How does a binder grip a surface where greasy and charged side chains sit shoulder to shoulder? This site, on an RNA polymerase sigma-70 region 4 domain-containing protein from Lactobacillaceae, consists of an N-terminal loop and a helix that mixes leucine and isoleucine with arginines and a glutamate.

Target: MMPNLTYRERMTIQLLRNKRAGLQPSTQQAIANKFGLSKMYVSSIVAEKQHGKKSDEWRKKFVAYAGME

Starting nanobody: QLQLQESGPGLVKPSETLSLTCTVSGGSVSDDLILWGWIRQPPGKGLEWIGHILVGEGTRYNPSLENRVTISVDTSKNQFSLKLSSVTAADTAVYYCARNDGERSDSEEVNFDYRGQGTLVTVSS

The two are predicted to dock like this:
Amino acid sequence: MMPNLTYRERMTIQLLRNKRAGLQPSTQQAIANKFGLSKMYVSSIVAEKQHGKKSDEWRKKFVAYAGME
Amino acid sequence: QLQLQESGPGLVKPSETLSLTCTVSGGSVSDDLILWGWIRQPPGKGLEWIGHILVGEGTRYNPSLENRVTISVDTSKNQFSLKLSSVTAADTAVYYCARNDGERSDSEEVNFDYRGQGTLVTVSS
Repeated sequence: MMPNLTYRERMTIQLLRNKRAGLQPSTQQAIANKFGLSKMYVSSIVAEKQHGKKSDEWRKKFVAYAGME
Repeated sequence: QLQLQESGPGLVKPSETLSLTCTVSGGSVSDDLILWGWIRQPPGKGLEWIGHILVGEGTRYNPSLENRVTISVDTSKNQFSLKLSSVTAADTAVYYCARNDGERSDSEEVNFDYRGQGTLVTVSS
């Protein structure tokens, strides 16, 4: 059976789609800038190393901003 | 036109390493929006995902195989490869290299839309 993409893989793909289309965001740094977060914190959230209510909310916001919906 | 071609020995002895190479033509293995993967089909069974690489991200392997599998890329030869160590008769299968184009997929499921012809690898003493 084929796997599902992880959240991290989906985000990587979407940012690359945006980059090829000339759209924002094209990097995790752009996500960090949009929400006033450190790049390291964004990276940890995308890699699903952060758990709980706040990180779940951030992951939803990153999805919306990146255009993954 | 994109083509994927598997190559490697068709017969491997038990306990040895199965080694296959996929040669890509009509596209680039370094394309970072593409998933390059290996799947297999044991006789009389369905397709089984072995693993894949997303160039900008890294590799993922089927948890049932991950201790025995390595996928690597050789950009200078436009190839990617599979090594599966310590094989047994259960590893006898048709092996396919495959590609998923991230630009065209809206599904959360990995969908390998291009595959090679497949190569039968038999594990036998």

Residues are numbered sequentially along each chain, not by an antibody scheme. All structures and outcomes here are computed predictions rather than laboratory measurements. Each trial mutates the working design, the best so far, and is compared with it.

Is L35Y+E109S predicted to weaken or strengthen binding to the target?

Result: Predicted binding weakens greatly. In the binder, CDR1's Leu35 grazes target Leu5 and Ile13, while CDR3's Glu109 rests against target Met2. The variant cannot be placed reliably. Tyrosine may fit poorly, or serine may be too short to reach the methionine.

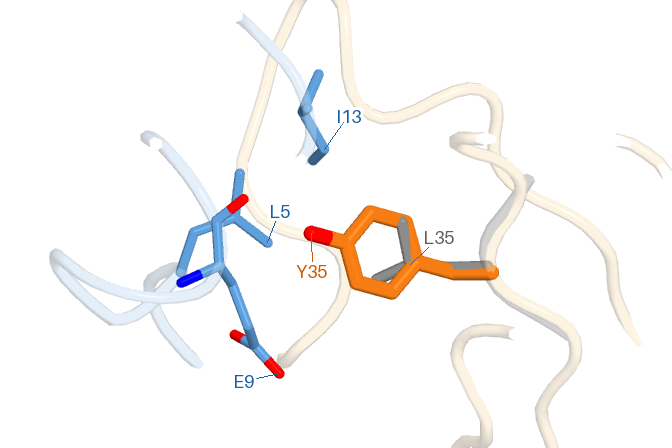
L35Y is overlaid on the earlier pose near target Leu5, Glu9 and Ile13, with the old side chain gray, the new orange and the target's residues blue. The close-ups each come from a single predicted structure, whose polar contacts are dashed; the text counts only contacts that most of the models share.

Which word fits the predicted binding of D32Y+R104Y: stronger or weaker?

Result: Weaker, in the prediction. Binder Asp32 lies against target Leu16 and forms a salt bridge with Arg20, whereas binder Arg104 only brushes target Arg17. No dependable pose emerges, but losing the aspartate's charge is a plausible cost.

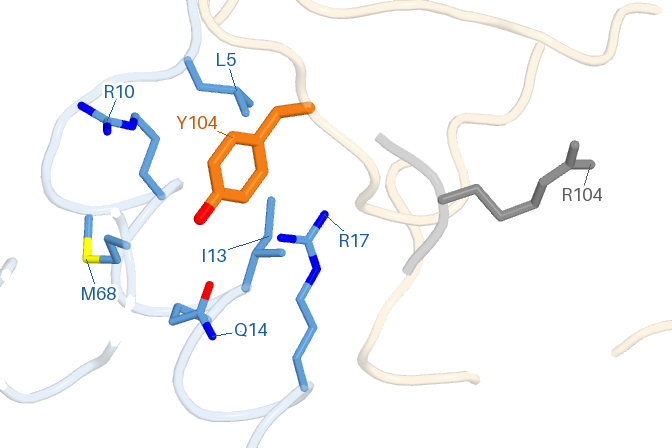
R104Y is overlaid on the earlier pose, with target Ile13, Gln14 and Arg17.

True or false: G102L+E103L would boost the binder's predicted affinity?

Result: False; predicted affinity stays about level, and neither mutation is kept. In CDR3, Leu102 preserves glycine's backbone hydrogen bond to target Arg17 and adds packing against Ile13. Binder Leu103, however, gives up glutamate's salt bridge to target Arg20. Gain and loss may cancel.

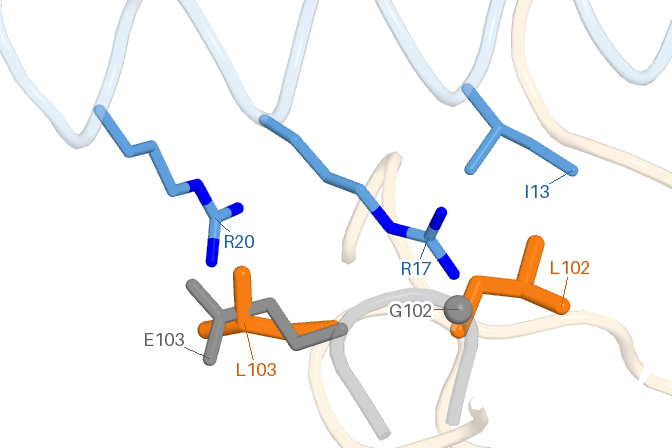
G102L+E103L is shown with target Ile13, Arg17 and Arg20.

Does R104D+E108W make the modelled binder stickier?

Result: No, it is predicted to be much less sticky. Binder Glu108 pairs its backbone with target Leu5, and both leans on and salt-bridges Arg10. Tryptophan replaces that charge with bulk, while binder position 104 reverses its charge. With no trustworthy pose, the cause remains open.

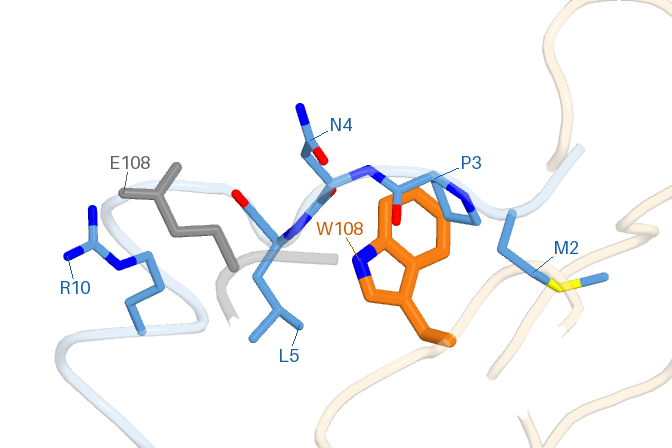
E108W is overlaid on the earlier pose near target Asn4, Leu5 and Arg10.

Would you expect H52K+E109S to destabilise the complex?

Result: Yes, the complex is likely destabilised, and severely. CDR2's His52 hydrogen-bonds to target Glu9, and binder Glu109 contacts target Met2. Lysine could in principle pair with the target's glutamate, yet the variant finds no convincing placement. Either mutation could be responsible.

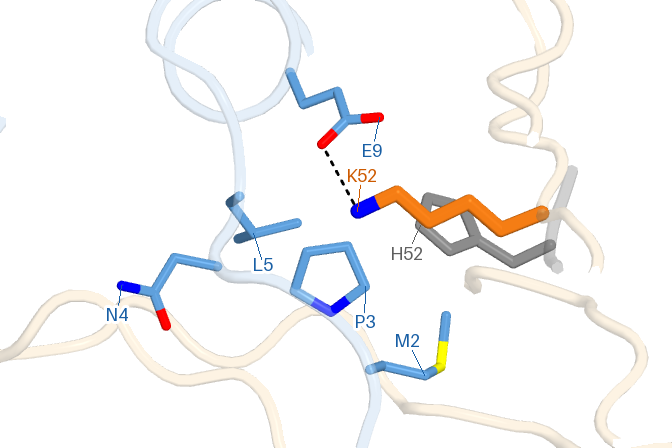
H52K is shown with target Leu5 and Glu9.

Should L35Y+L54N weaken or strengthen computed binding?

Result: Computed binding weakens sharply, leaving the pose uncertain. CDR2's Leu54 sits against Glu9, Thr12 and Ile13 of the target helix. Polar asparagine may cover this patch poorly, though the tyrosine at binder position 35 could also explain the loss.

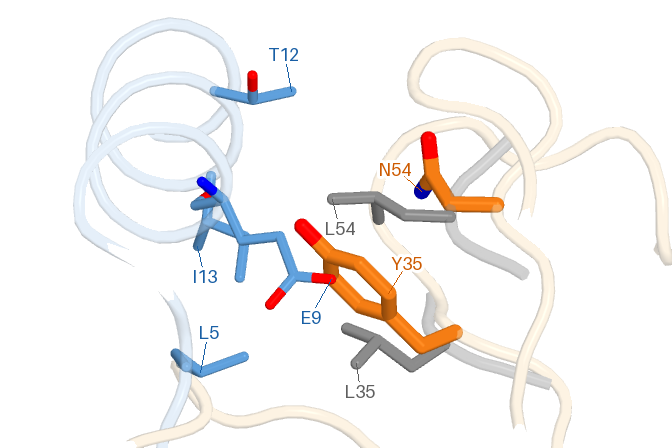
L35Y+L54N is overlaid on the earlier pose beside target Leu5, Glu9, Thr12 and Ile13.

Is the predicted binding of E57A+E103W stronger or weaker?

Result: Stronger, by prediction, and both mutations enter the working design. CDR2's Glu57 trades a salt bridge with target Arg8 and a hydrogen bond to Thr12 for alanine's packing against target Glu9 and Thr12. Binder position 103 loses its salt bridge to target Arg20 but gains a backbone hydrogen bond to Arg17. Exposed salt bridges often contribute little, and removing an acid near target Glu9 may ease repulsion, although neither mutation is tested alone.

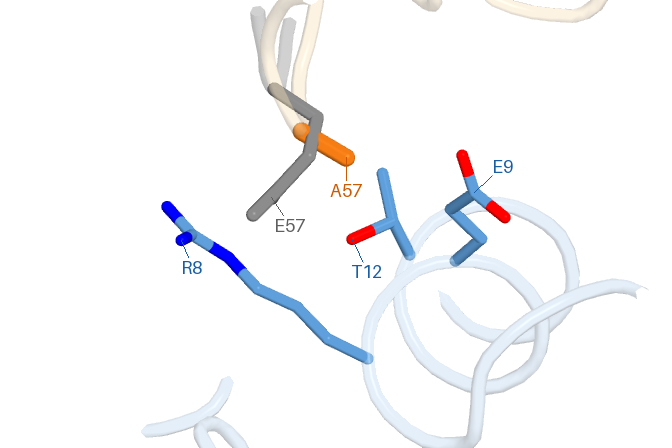
E57A is shown with target Arg8, Glu9 and Thr12.

True or false: D32Y+L54K would raise computed affinity?

Result: False; computed affinity falls steeply, and no reliable pose is found. The binder loses the Asp32 charge that pairs with target Arg20, and swaps Leu54 for a charged residue beside target Ile13. Burying lysine there may cost more than nearby target Glu9 can repay.

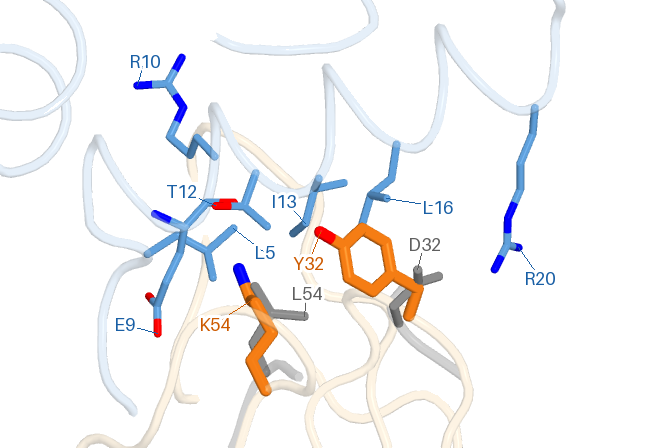
D32Y+L54K is overlaid on the earlier pose, with target Glu9, Ile13, Leu16 and Arg20.

Is G56D+R104S expected to make this binder stickier?

Result: No, it is modelled as less sticky. CDR2's Gly56 skims target Thr12, and aspartate adds only glancing contact with target Arg8 and Leu16. Binder Ser104, like the arginine, hardly reaches target Arg17. These contacts do not explain the decline.

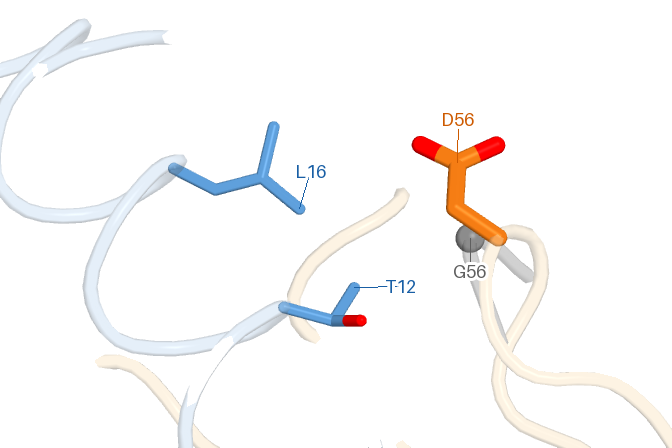
G56D is shown with target Thr12 and Leu16.

Would you expect A57R+E108G to make the complex less stable?

Result: Yes, it is likely far less stable, with no settled pose. Binder Ala57 nestles against target Glu9 and Thr12, where arginine could be crowded or repelled by target Arg8. Binder Glu108 now rests on target Asn4 and Arg10. Glycine would remove that side-chain packing and might loosen the backbone pairing with target Leu5.

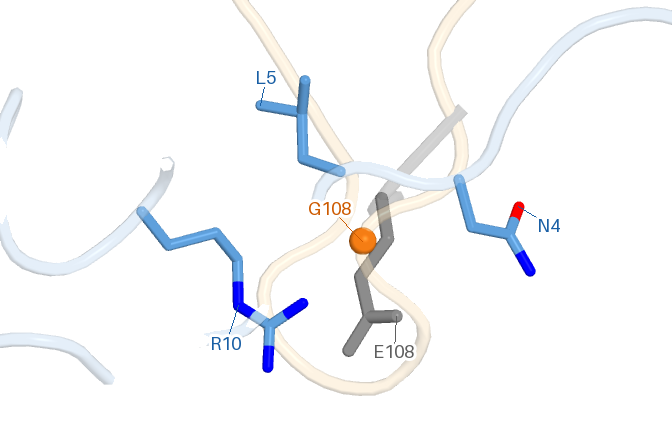
E108G is shown with target Asn4, Leu5 and Arg10.

Does L35F+L54V weaken or strengthen modelled binding?

Result: Modelled binding weakens. Binder Phe35 presses on target Leu5 and Ile13, which leucine only grazes, and binder Val54 keeps its predecessor's partners. Elsewhere in CDR1, however, Asp31 loses its salt bridge to target Arg20, and Leu33 its packing on target Ile13. The ring may win local contact by displacing its own loop.

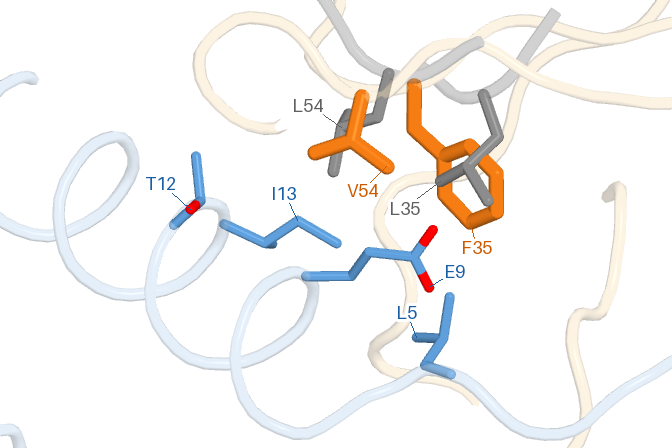
L35F+L54V is shown with target Leu5, Glu9, Thr12 and Ile13.

Which describes the computed binding of G58F+N100W: stronger or weaker?

Result: Stronger, as computed, and both mutations are carried forward. Neither Gly58 in CDR2 nor Asn100 in CDR3 touches the target consistently. Phe58 now covers target Glu9, Thr12 and Ile13, largely taking over from binder Leu54, and Trp100 reaches target Leu5 and Ile13. Binder Trp103 also settles against target Arg17 and Arg20. Together, the rings probably bury more nonpolar surface.

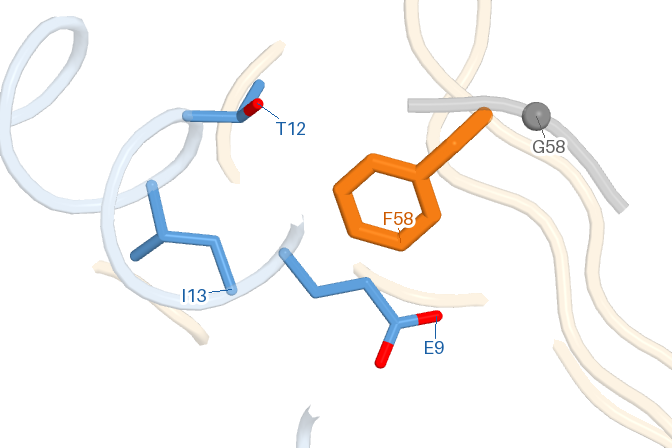
G58F is shown with target Glu9, Thr12 and Ile13.

True or false: D31G+W103L would boost predicted affinity?

Result: False; predicted affinity goes down. Binder Gly31 forfeits aspartate's salt bridge to target Arg20. Binder Leu103 still meets that arginine but lacks tryptophan's packing on target Arg17. A broad ring may suit arginine's flat end better, though either loss could matter.

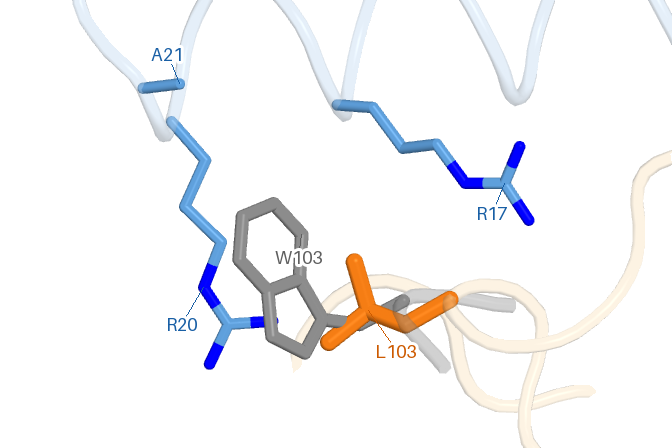
W103L is shown with target Arg17, Arg20 and Ala21.

Does L54Y+V110A make the binder stickier in the prediction?

Result: No, it is predicted to be far less sticky, and its placement is unclear. Binder Leu54 is by now peripheral, but tyrosine might crowd its neighbours. CDR3's Val110 pairs its backbone with target Pro3 and packs against Pro3 and Leu5, a space alanine would probably underfill.

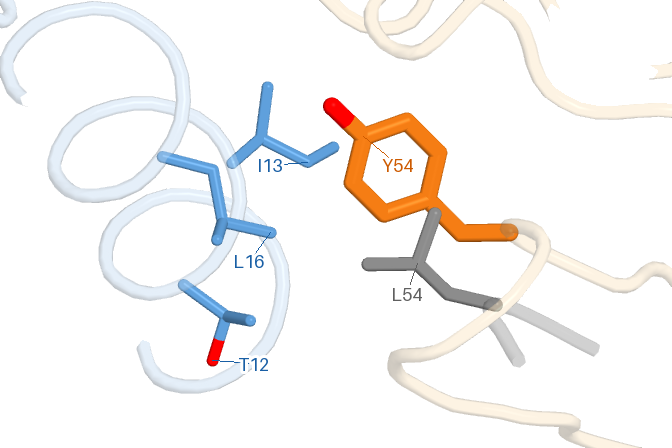
L54Y is shown with target Thr12, Ile13 and Leu16.

Would you expect G102L+E108V to destabilise the complex?

Result: No, it is likely stabilised greatly, and both mutations join the working design. Binder Leu102 again adds contact with target Ile13, which binder Trp100 relinquishes. Binder Val108 keeps glutamate's backbone bond to target Leu5 and its packing on Arg10, and also meets Asn4. Valine favours extended backbones, which may support that pairing. G102L brings no net gain in its earlier trial, but the partner mutation and background differ, so valine cannot take sole credit.

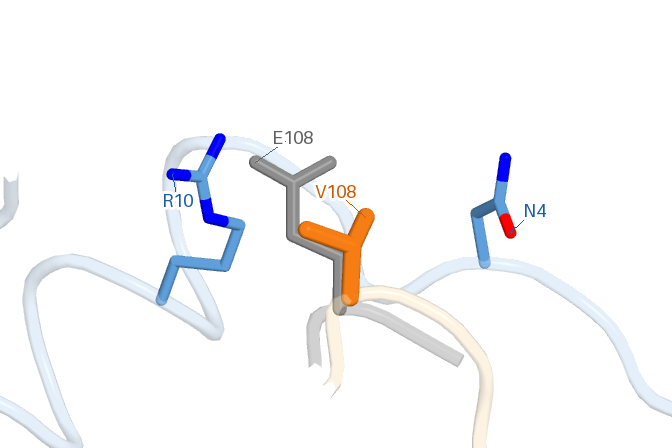
E108V is shown with target Asn4 and Arg10.

Is A57W+R60H predicted to weaken or strengthen binding?

Result: Neither; predicted binding is about steady, and the working design stands. Binder Trp57 exchanges alanine's backbone hydrogen bond to target Arg8 for packing on Thr12 and Leu16. Binder His60 hydrogen-bonds to target Glu9, but lacks arginine's salt bridge there and its contacts with target Asn4 and Thr6. The changes may offset each other.

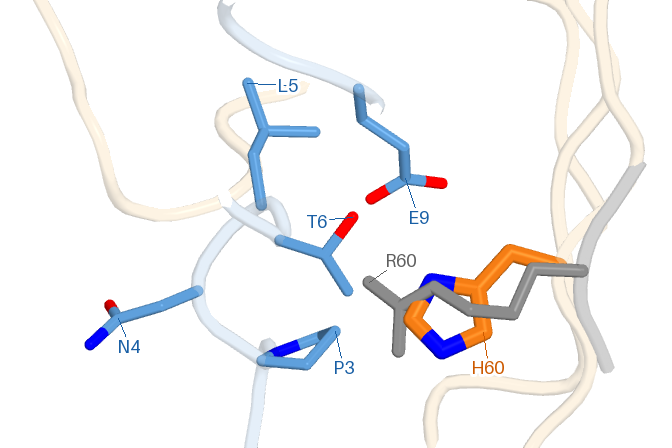
R60H is shown with target Asn4, Thr6 and Glu9.

The best design overall carries E57A+G58F+N100W+G102L+E103W+E108V. It is predicted to bind far better than the start, with a confidently modelled interface.

Final sequence: QLQLQESGPGLVKPSETLSLTCTVSGGSVSDDLILWGWIRQPPGKGLEWIGHILVGAFTRYNPSLENRVTISVDTSKNQFSLKLSSVTAADTAVYYCARWDLWRSDSVEVNFDYRGQGTLVTVSS

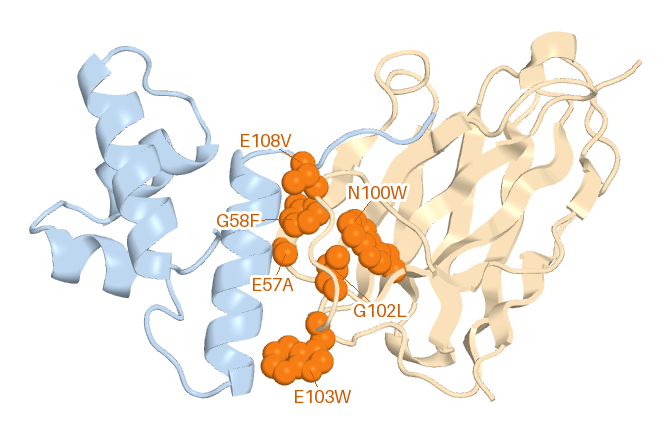
The final complex shows the target in pale blue and the binder in pale orange, with mutated side chains as orange spheres.

Along the target helix, the predictions favour hydrophobic cover: binder Phe58 and Leu102 over target Ile13, and aromatic Trp103 against target Arg17, Arg20 and Ala21. Polar anchors remain around them, with binder Asp31 and Asp32 facing target Arg20, and binder His52 and Arg60 facing target Glu9.

Along the target's N-terminal loop, they favour backbone pairing through binder Leu47, Val108 and Val110, with binder Trp100 on target Leu5 and the binder's nonpolar Ile39, Trp49 and Phe112 around target Met2. Not every target arginine needs an acid: binder positions 57, 103 and 108 all end up uncharged.

Because the mutations come in pairs, the warnings are tentative. The predictions discourage aromatic rings at binder positions 32 and 35, replacing Leu54, stripping the acids from CDR1, and shrinking positions 108 to 110 to glycine, serine or alanine.